Engineer: A tryptophan beside a proline, at the start of a helix, marks the site on our target, chorismate mutase from Rhodomicrobium. The binder is a nanobody, numbered sequentially rather than by an antibody scheme.

The target is: MTTPRKAADCENMDQVRVEIDRVDDAILDLVAERFSYVDRAWQLKKNTHEATVPWRIRQVIDRVEARAKERDLPPELAVALWRQMIGWFIQYEEEKLAKRGEPKD

The starting nanobody is: QVQLQESGGGLVQAGGSLRLSCAASGSGYRFQIMGWYRQAPGKEREFVATISRRGITYYADSVKGRFTISRDNAKNTVYLQMNSLKPEDTAVYYCAVIALDLRRGGYLEFYWGQGTQVTVSS

Predicted complex (target, then binder):
């Protein structure tokens, strides 16, 4: 396993591409892990009939915005990514209920 | 684009009742969570009540037992029945909606109404 080359130390596009591919795989691993926890939270809400708390969704978006700023990542990019992931997963979980024939509002 | 149409505010005597309505519209949107916040003069906007698509409700402690939130999913309209009103309930009430843009794969968006004034006289 080779040590990752820092962005500033890349001298050609092949070196850049290798590191981007590695980072993309790491991002996918983390998104998959996040997905597993969100799916579990949805199951727990079903079992306890817990209400969806809208302020928690707002808190997550606000936190991501602030944490992106700390990392020199454009906050608007981070917010867009999380809005997409959160909304997509809500849609995904409701679609799973529809395929099982469970009632929806 | 999502549009919110609020109605039902006004002036009422203490102990009276009002019913707020907020109709959400927008082709290609699913209105996931609908609710109400309020802002009294000189105070920060505060949570009042929300209701999910499945009918799950949350209330601020200050309004429990006096306010009832409901929604009509066919009309994409949320209602707030406010009973036993107190002067402390005087505020601008804002409809708040969490919507998913289905054309963008469920992109999550937040929307606020323009607000409706509720004034409770002693």

How do they meet?

Analyst: Every structure and outcome here reflects a computed prediction rather than a laboratory measurement. The nanobody's framework and CDR2 cover target Pro54 and Trp55. CDR3 lies along the target helix bearing Arg83, Gln84 and Gly87, while binder Arg30 and Arg53 form salt bridges with target Glu94. Each round is compared with the baseline, the best design so far.

Engineer: What do L102K and G106Y, both in CDR3, do?

Analyst: Predicted binding is improved, and both enter the baseline. Binder Gly106 only grazes the helix, whereas Tyr106 rests against target Gln91. Binder Leu102 hardly reaches that glutamine, and Lys102 finds no lasting partner. The added ring is the likelier contributor, though the substitutions are not separated.

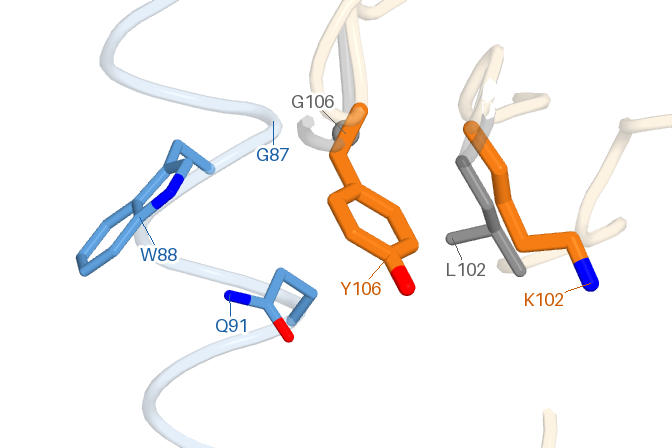
G106Y and L102K are shown with old side chains gray, new ones orange, and target Gly87, Trp88 and Gln91 blue. In every panel, a dashed line is a polar contact in that particular model; only those that persist from model to model count as bonds in the text.

Engineer: How about R54Y in CDR2 with Y106L in CDR3?

Analyst: That variant is predicted to bind much more weakly and is dropped. Binder position 54 trades a hydrogen bond to the backbone of target Pro103 for contacts with Glu94, Leu97 and Ala98, and binder Leu106 touches target Trp88 and Gln91. However, binder Arg30 loses its salt bridge to Glu94, and packing thins elsewhere, which may outweigh the local gains.

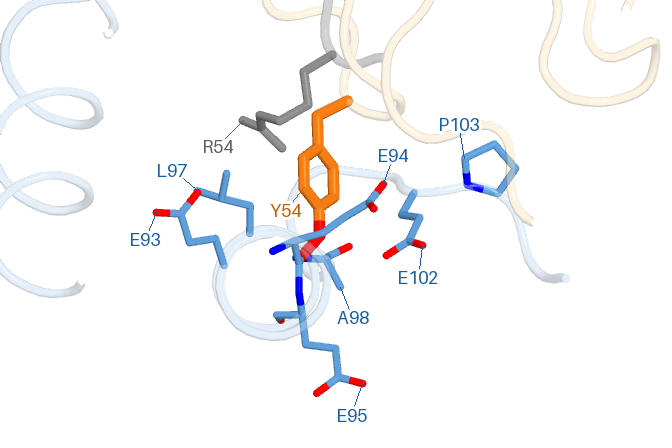
R54Y is shown with target Glu94, Leu97, Ala98 and Pro103.

Engineer: And the CDR3 neighbours Y107I and L108F?

Analyst: They are expected to hurt badly, so the baseline stays. Binder Tyr107 normally lies across target Ala80, Arg83 and Gln84. Binder Leu108 sits among target Ile57, Arg83, Ile86 and Gly87, hydrogen-bonding to Arg83 backbone to backbone. The variant cannot be placed reliably, suggesting that this stretch depends on side-chain shape.

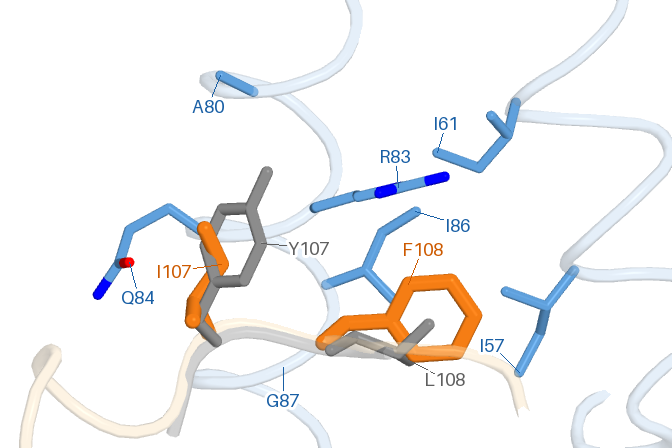
Y107I and L108F appear with target Ile57, Ala80, Arg83 and Gln84.

Engineer: What follows from L100S and L108K, also in CDR3?

Analyst: Predicted binding is greatly reduced, and neither is kept. Binder Leu100 covers target Gly87 and Ile90, adjoining the patch under binder Leu108. No dependable arrangement emerges for the variant. A small hydroxyl and a charged amine are probably poor replacements on this largely nonpolar surface.

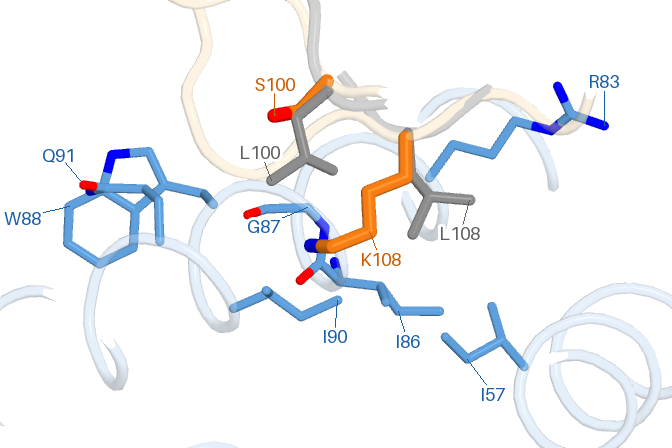
L100S and L108K are laid onto the earlier design's pose, beside target Ile57, Arg83, Gly87 and Ile90.

Engineer: What about T57N in CDR2 with Y106I?

Analyst: The pair is predicted to destabilize the complex severely and is set aside. Binder Thr57 has no persistent target contact, while binder Tyr106 leans on target Gln91. Losing the ring may matter, but the variant's position is uncertain, and an effect on CDR2 shape is also possible.

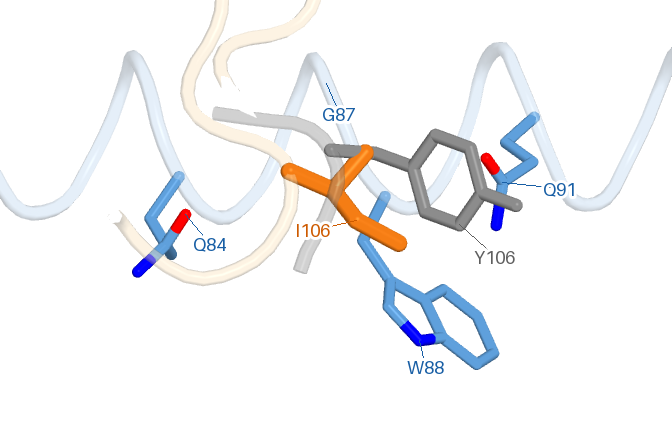
Y106I is drawn with target Gln84, Gly87, Trp88 and Gln91.

Engineer: How does Y107E fare alongside L108F?

Analyst: It is predicted to bind far more weakly, leaving the baseline in place. Glutamate could in principle pair with target Arg83, but no trustworthy binding geometry appears. Both rounds containing L108F also remove binder Tyr107, so the phenylalanine cannot be judged alone.

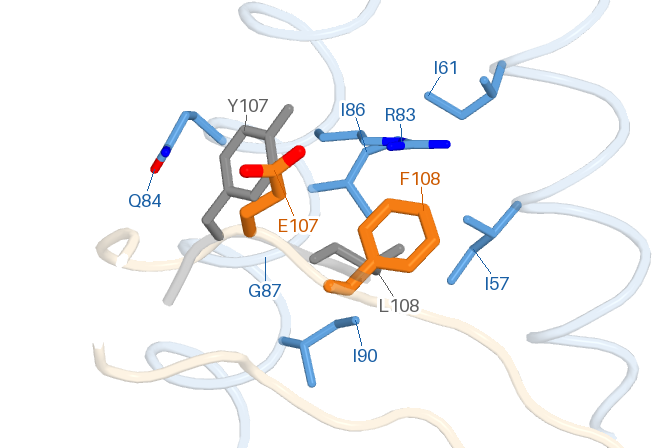
Y107E and L108F are shown with target Ile57, Arg83, Gln84 and Ile86.

Engineer: And Y107W by itself?

Analyst: It is expected to hurt greatly, so tyrosine stays. Tryptophan meets the same target residues, Ala80, Arg83 and Gln84, and some packing appears elsewhere. Yet binder Arg30 and Arg53 both lose their salt bridges to target Glu94, and binder Leu100 leaves target Ile90. The larger ring may change how the whole nanobody sits.

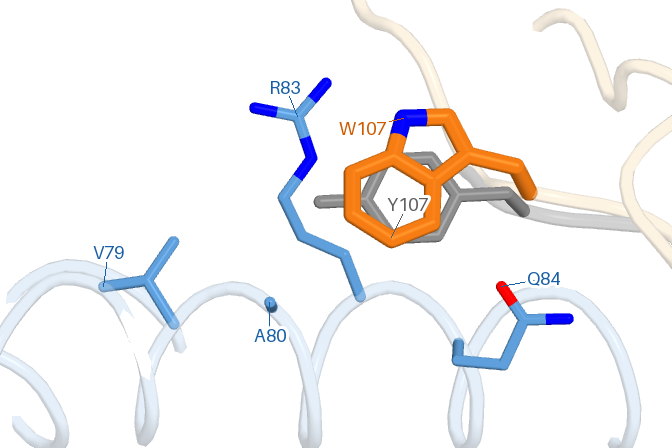
Y107W appears beside target Val79, Ala80, Arg83 and Gln84.

Engineer: What happens with L100Y and R104K in CDR3?

Analyst: Predicted binding is sharply reduced, and both are discarded. In the baseline, binder Leu100 lies against target Gly87 and Ile90, and binder Arg104 bonds through its backbone to target Gln84. Lysine could make that bond too, so crowding by tyrosine is plausible, but the variant's placement is too uncertain to tell.

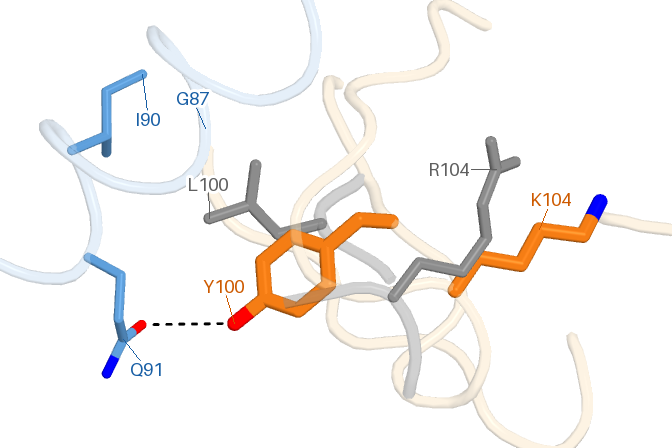
L100Y and R104K are drawn with target Gly87, Ile90 and Gln91.

Engineer: How about Q32F in CDR1 with F110W in CDR3?

Analyst: This design is predicted to bind more tightly and becomes the baseline. Binder Phe32 gives up glutamine's hydrogen bond to target Glu94 but presses against Thr52, Ile90 and Glu94. Binder Trp110 retains target Ile57 and Arg58 while losing Ile61 and Arg83. New contacts also form with the target loop at Glu50, Ala51 and Val53. A closer fit there may explain the gain, which belongs to the pair.

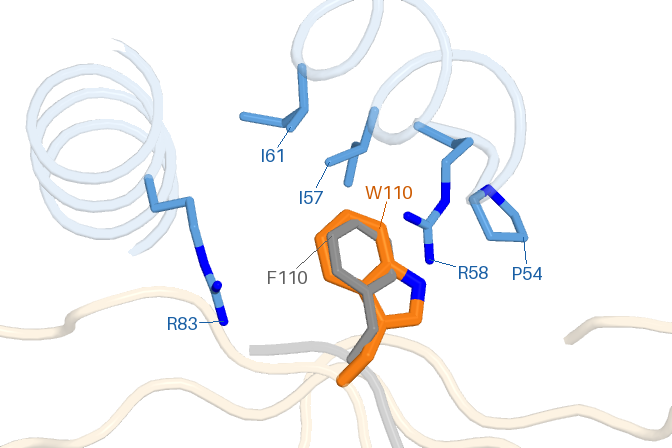
F110W is shown with target Ile57, Arg58, Ile61 and Arg83.

Engineer: What do F32Y and W110S do at those same positions?

Analyst: They are predicted to destabilize the complex and are not carried forward. Binder Tyr32 keeps phenylalanine's partners, but binder Ser110 loses target Ile57 and Arg58 and only brushes Arg83. The recent loop contacts disappear too. Serine is probably too small to cover this helix face.

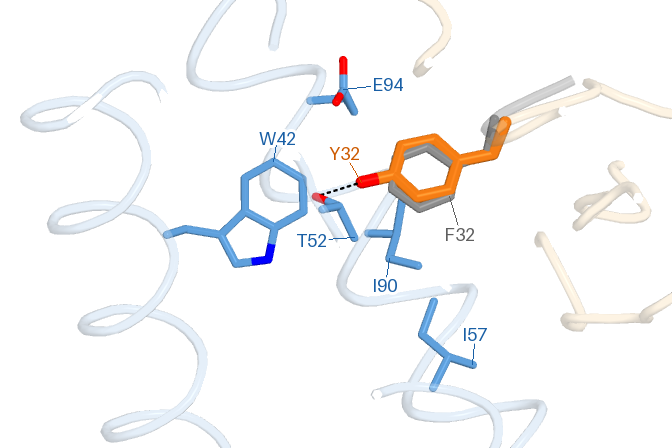
F32Y appears with target Thr52, Ile90 and Glu94.

Engineer: And I33W alone, in CDR1?

Analyst: It is predicted to stabilize the complex and joins the baseline. Isoleucine touches target Val53 and Pro54. Tryptophan extends that coverage to Ala51 and Thr52 and hydrogen-bonds to the Thr52 backbone. A broad ring with a hydrogen-bond donor seems well suited to a loop with exposed backbone. Binder Arg30 and Arg53 also gain salt bridges to target Asp105, although a few other contacts lapse.

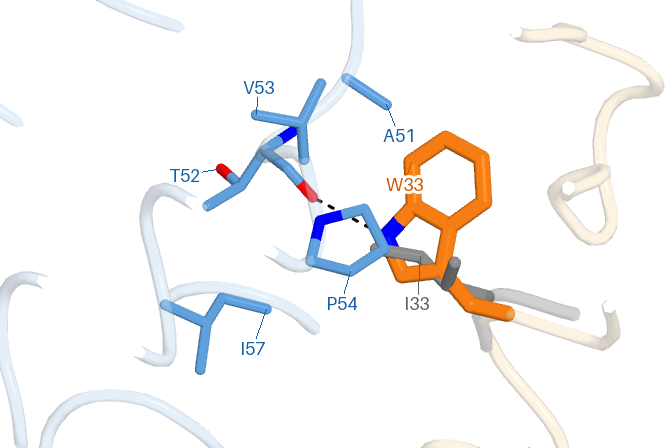
I33W is drawn with target Ala51, Thr52, Val53 and Pro54.

Engineer: What comes of Y106G with E109D in CDR3?

Analyst: The variant is predicted to bind much more weakly, so the baseline holds. Binder Asp109 gains a salt bridge with target Arg83, which glutamate scarcely reaches. Binder Gly106, however, gives up the tyrosine's packing against target Trp88 and Gln91, and CDR1 loses contact with target Ala51. The new charge pair apparently cannot compensate.

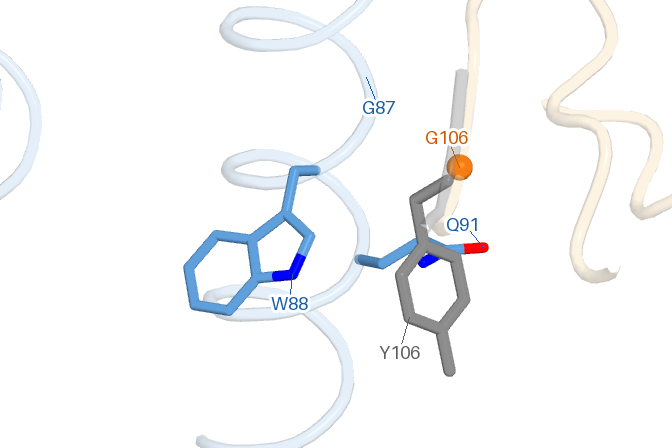
Y106G is shown beside target Gly87, Trp88 and Gln91.

Engineer: How do R30N and W33K in CDR1 fare?

Analyst: They are expected to hurt considerably and are dropped. Binder Asn30 hydrogen-bonds to target Gln91 and Glu94 but cannot replace arginine's salt bridges with Glu95 and Asp105. Of the target loop residues that tryptophan covers, binder Lys33 holds only Thr52, and the nanobody shifts position. Lost charge pairing and lost coverage may both contribute.

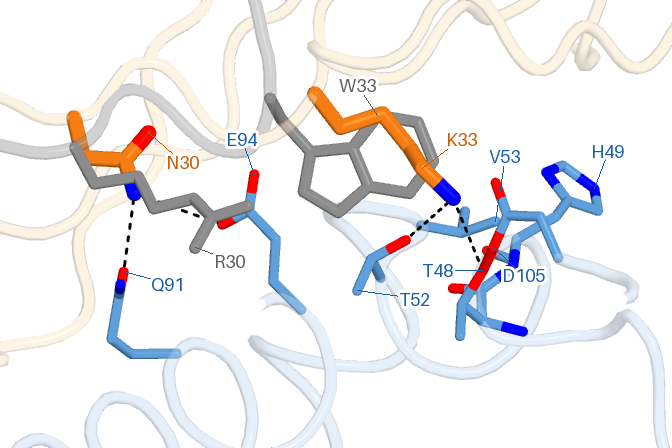
R30N and W33K appear with target Thr52, Gln91, Glu94 and Asp105.

Engineer: What about R54K alone, in CDR2?

Analyst: Predicted binding is reduced, so arginine remains. Binder Arg54 hydrogen-bonds to the backbone of target Glu50, forms a salt bridge with Glu94 and lies against Leu97 and Ala98. Lysine merely skims Glu94 and Leu97. Charge alone seems insufficient: arginine's longer reach and forked tip can link the target's loop and helix.

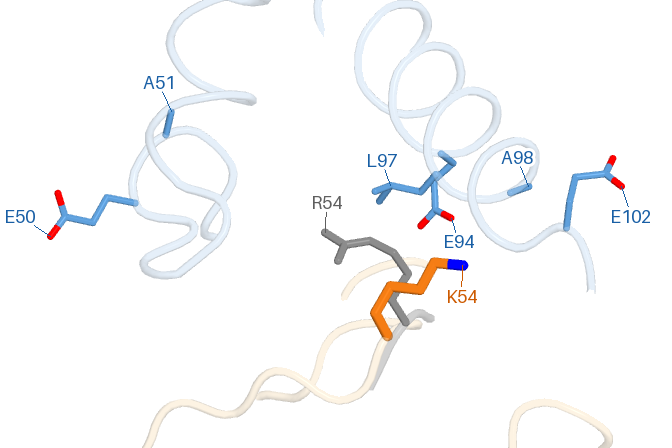
R54K is drawn with target Glu50, Glu94, Leu97 and Ala98.

Engineer: And I98W with G105Y in CDR3?

Analyst: They are predicted to destabilize the complex strongly, and neither stays. Binder Trp98 reaches beyond target Pro54 to Ile57 and Arg58. Binder Tyr105 keeps the backbone bond to target Gln84 and adds Trp88. Meanwhile, binder Arg54 loses its bond to target Glu50 and its packing against Glu94. The added bulk may disturb the fit elsewhere.

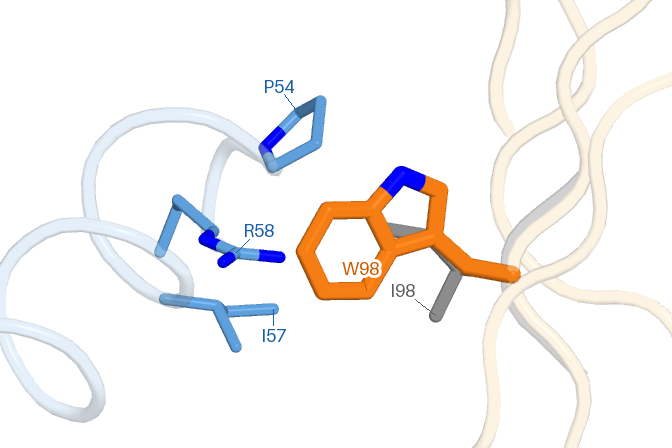
I98W is shown with target Pro54, Ile57 and Arg58.

Engineer: What does F32Y do when paired with Y106L?

Analyst: That design is predicted to bind more weakly and is set aside. Binder Tyr32 exchanges packing against target Ala51 for hydrogen bonds to Glu94 and the Thr52 backbone, while binder Leu106 still meets target Trp88 and Gln91. These local contacts do not clearly explain the decline, though binder Arg30 and Arg53 lose their salt bridges to target Asp105.

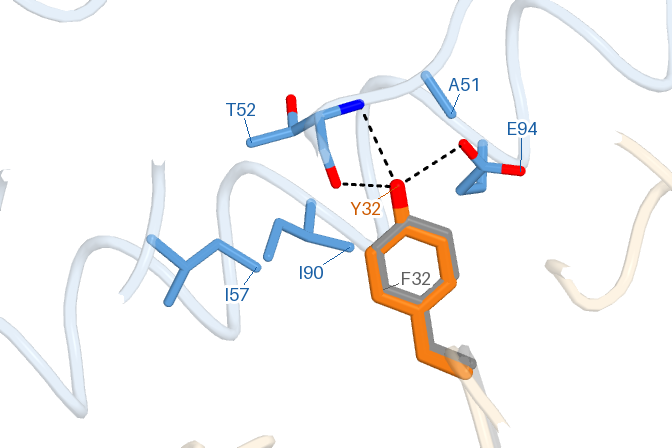
F32Y appears beside target Ala51, Thr52, Ile90 and Glu94.

Engineer: How about W33Y with Y107A?

Analyst: Predicted binding is greatly reduced, and the baseline stands. Binder Tyr33 preserves most of tryptophan's contacts, including the backbone bond to target Thr52, but misses Ala51. Binder Ala107 loses target Ala80 and hardly reaches Arg83 or Gln84. Salt bridges to target Asp105 vanish as well. The shortened side chain at 107 looks costlier, but this round does not isolate it.

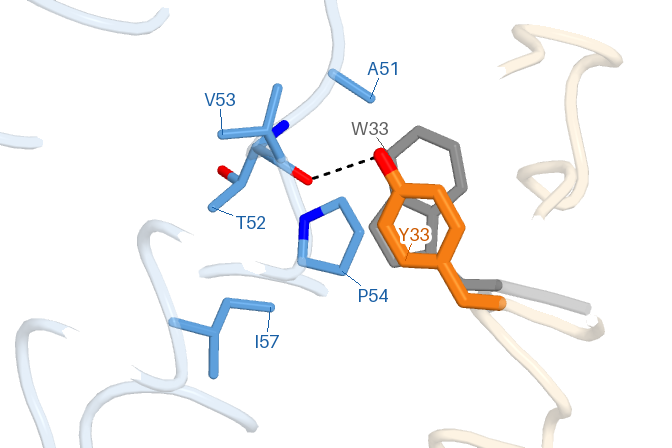
W33Y is drawn with target Ala51, Thr52, Val53 and Pro54.

Engineer: Which design comes out best overall?

Analyst: The one carrying Q32F, I33W, L102K, G106Y and F110W. It is predicted to bind much more tightly than the start, with a confidently modelled interface.

Its sequence is: QVQLQESGGGLVQAGGSLRLSCAASGSGYRFFWMGWYRQAPGKEREFVATISRRGITYYADSVKGRFTISRDNAKNTVYLQMNSLKPEDTAVYYCAVIALDKRRGYYLEWYWGQGTQVTVSS

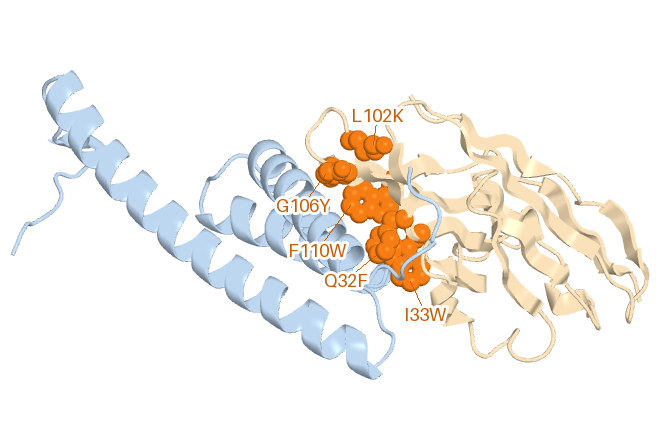
The whole final complex shows the target in pale blue, the binder in pale orange, and side chains that differ from the start as orange spheres.

Engineer: So what does this target want from a binder?

Analyst: The predictions favor aromatic coverage of the target from Ala51 to Pro54. Binder Trp33 has the clearest support, while Phe32 is favored together with Trp110, which covers target Ile57 and Arg58. Binder Phe47 and Tyr58 rest against target Trp55, though neither is varied.

Along the target helix from Ala80 to Gln91, the favored CDR3 has leucines at 100 and 108 and tyrosines at 106 and 107, with only Tyr107 examined alone. Near the target's acidic Glu94, Glu95 and Asp105, the favored binder has arginines at 30, 53 and 54, and lysine falls short at 54.

The predictions argue against shrinking the contact aromatics, making those leucines polar, or adding bulk at binder positions 98, 100, 105, 107 and 108, although most of that evidence comes from paired substitutions. They favor side chains that fit their own patch while letting the nanobody hold the target's loop, helices and acidic end together.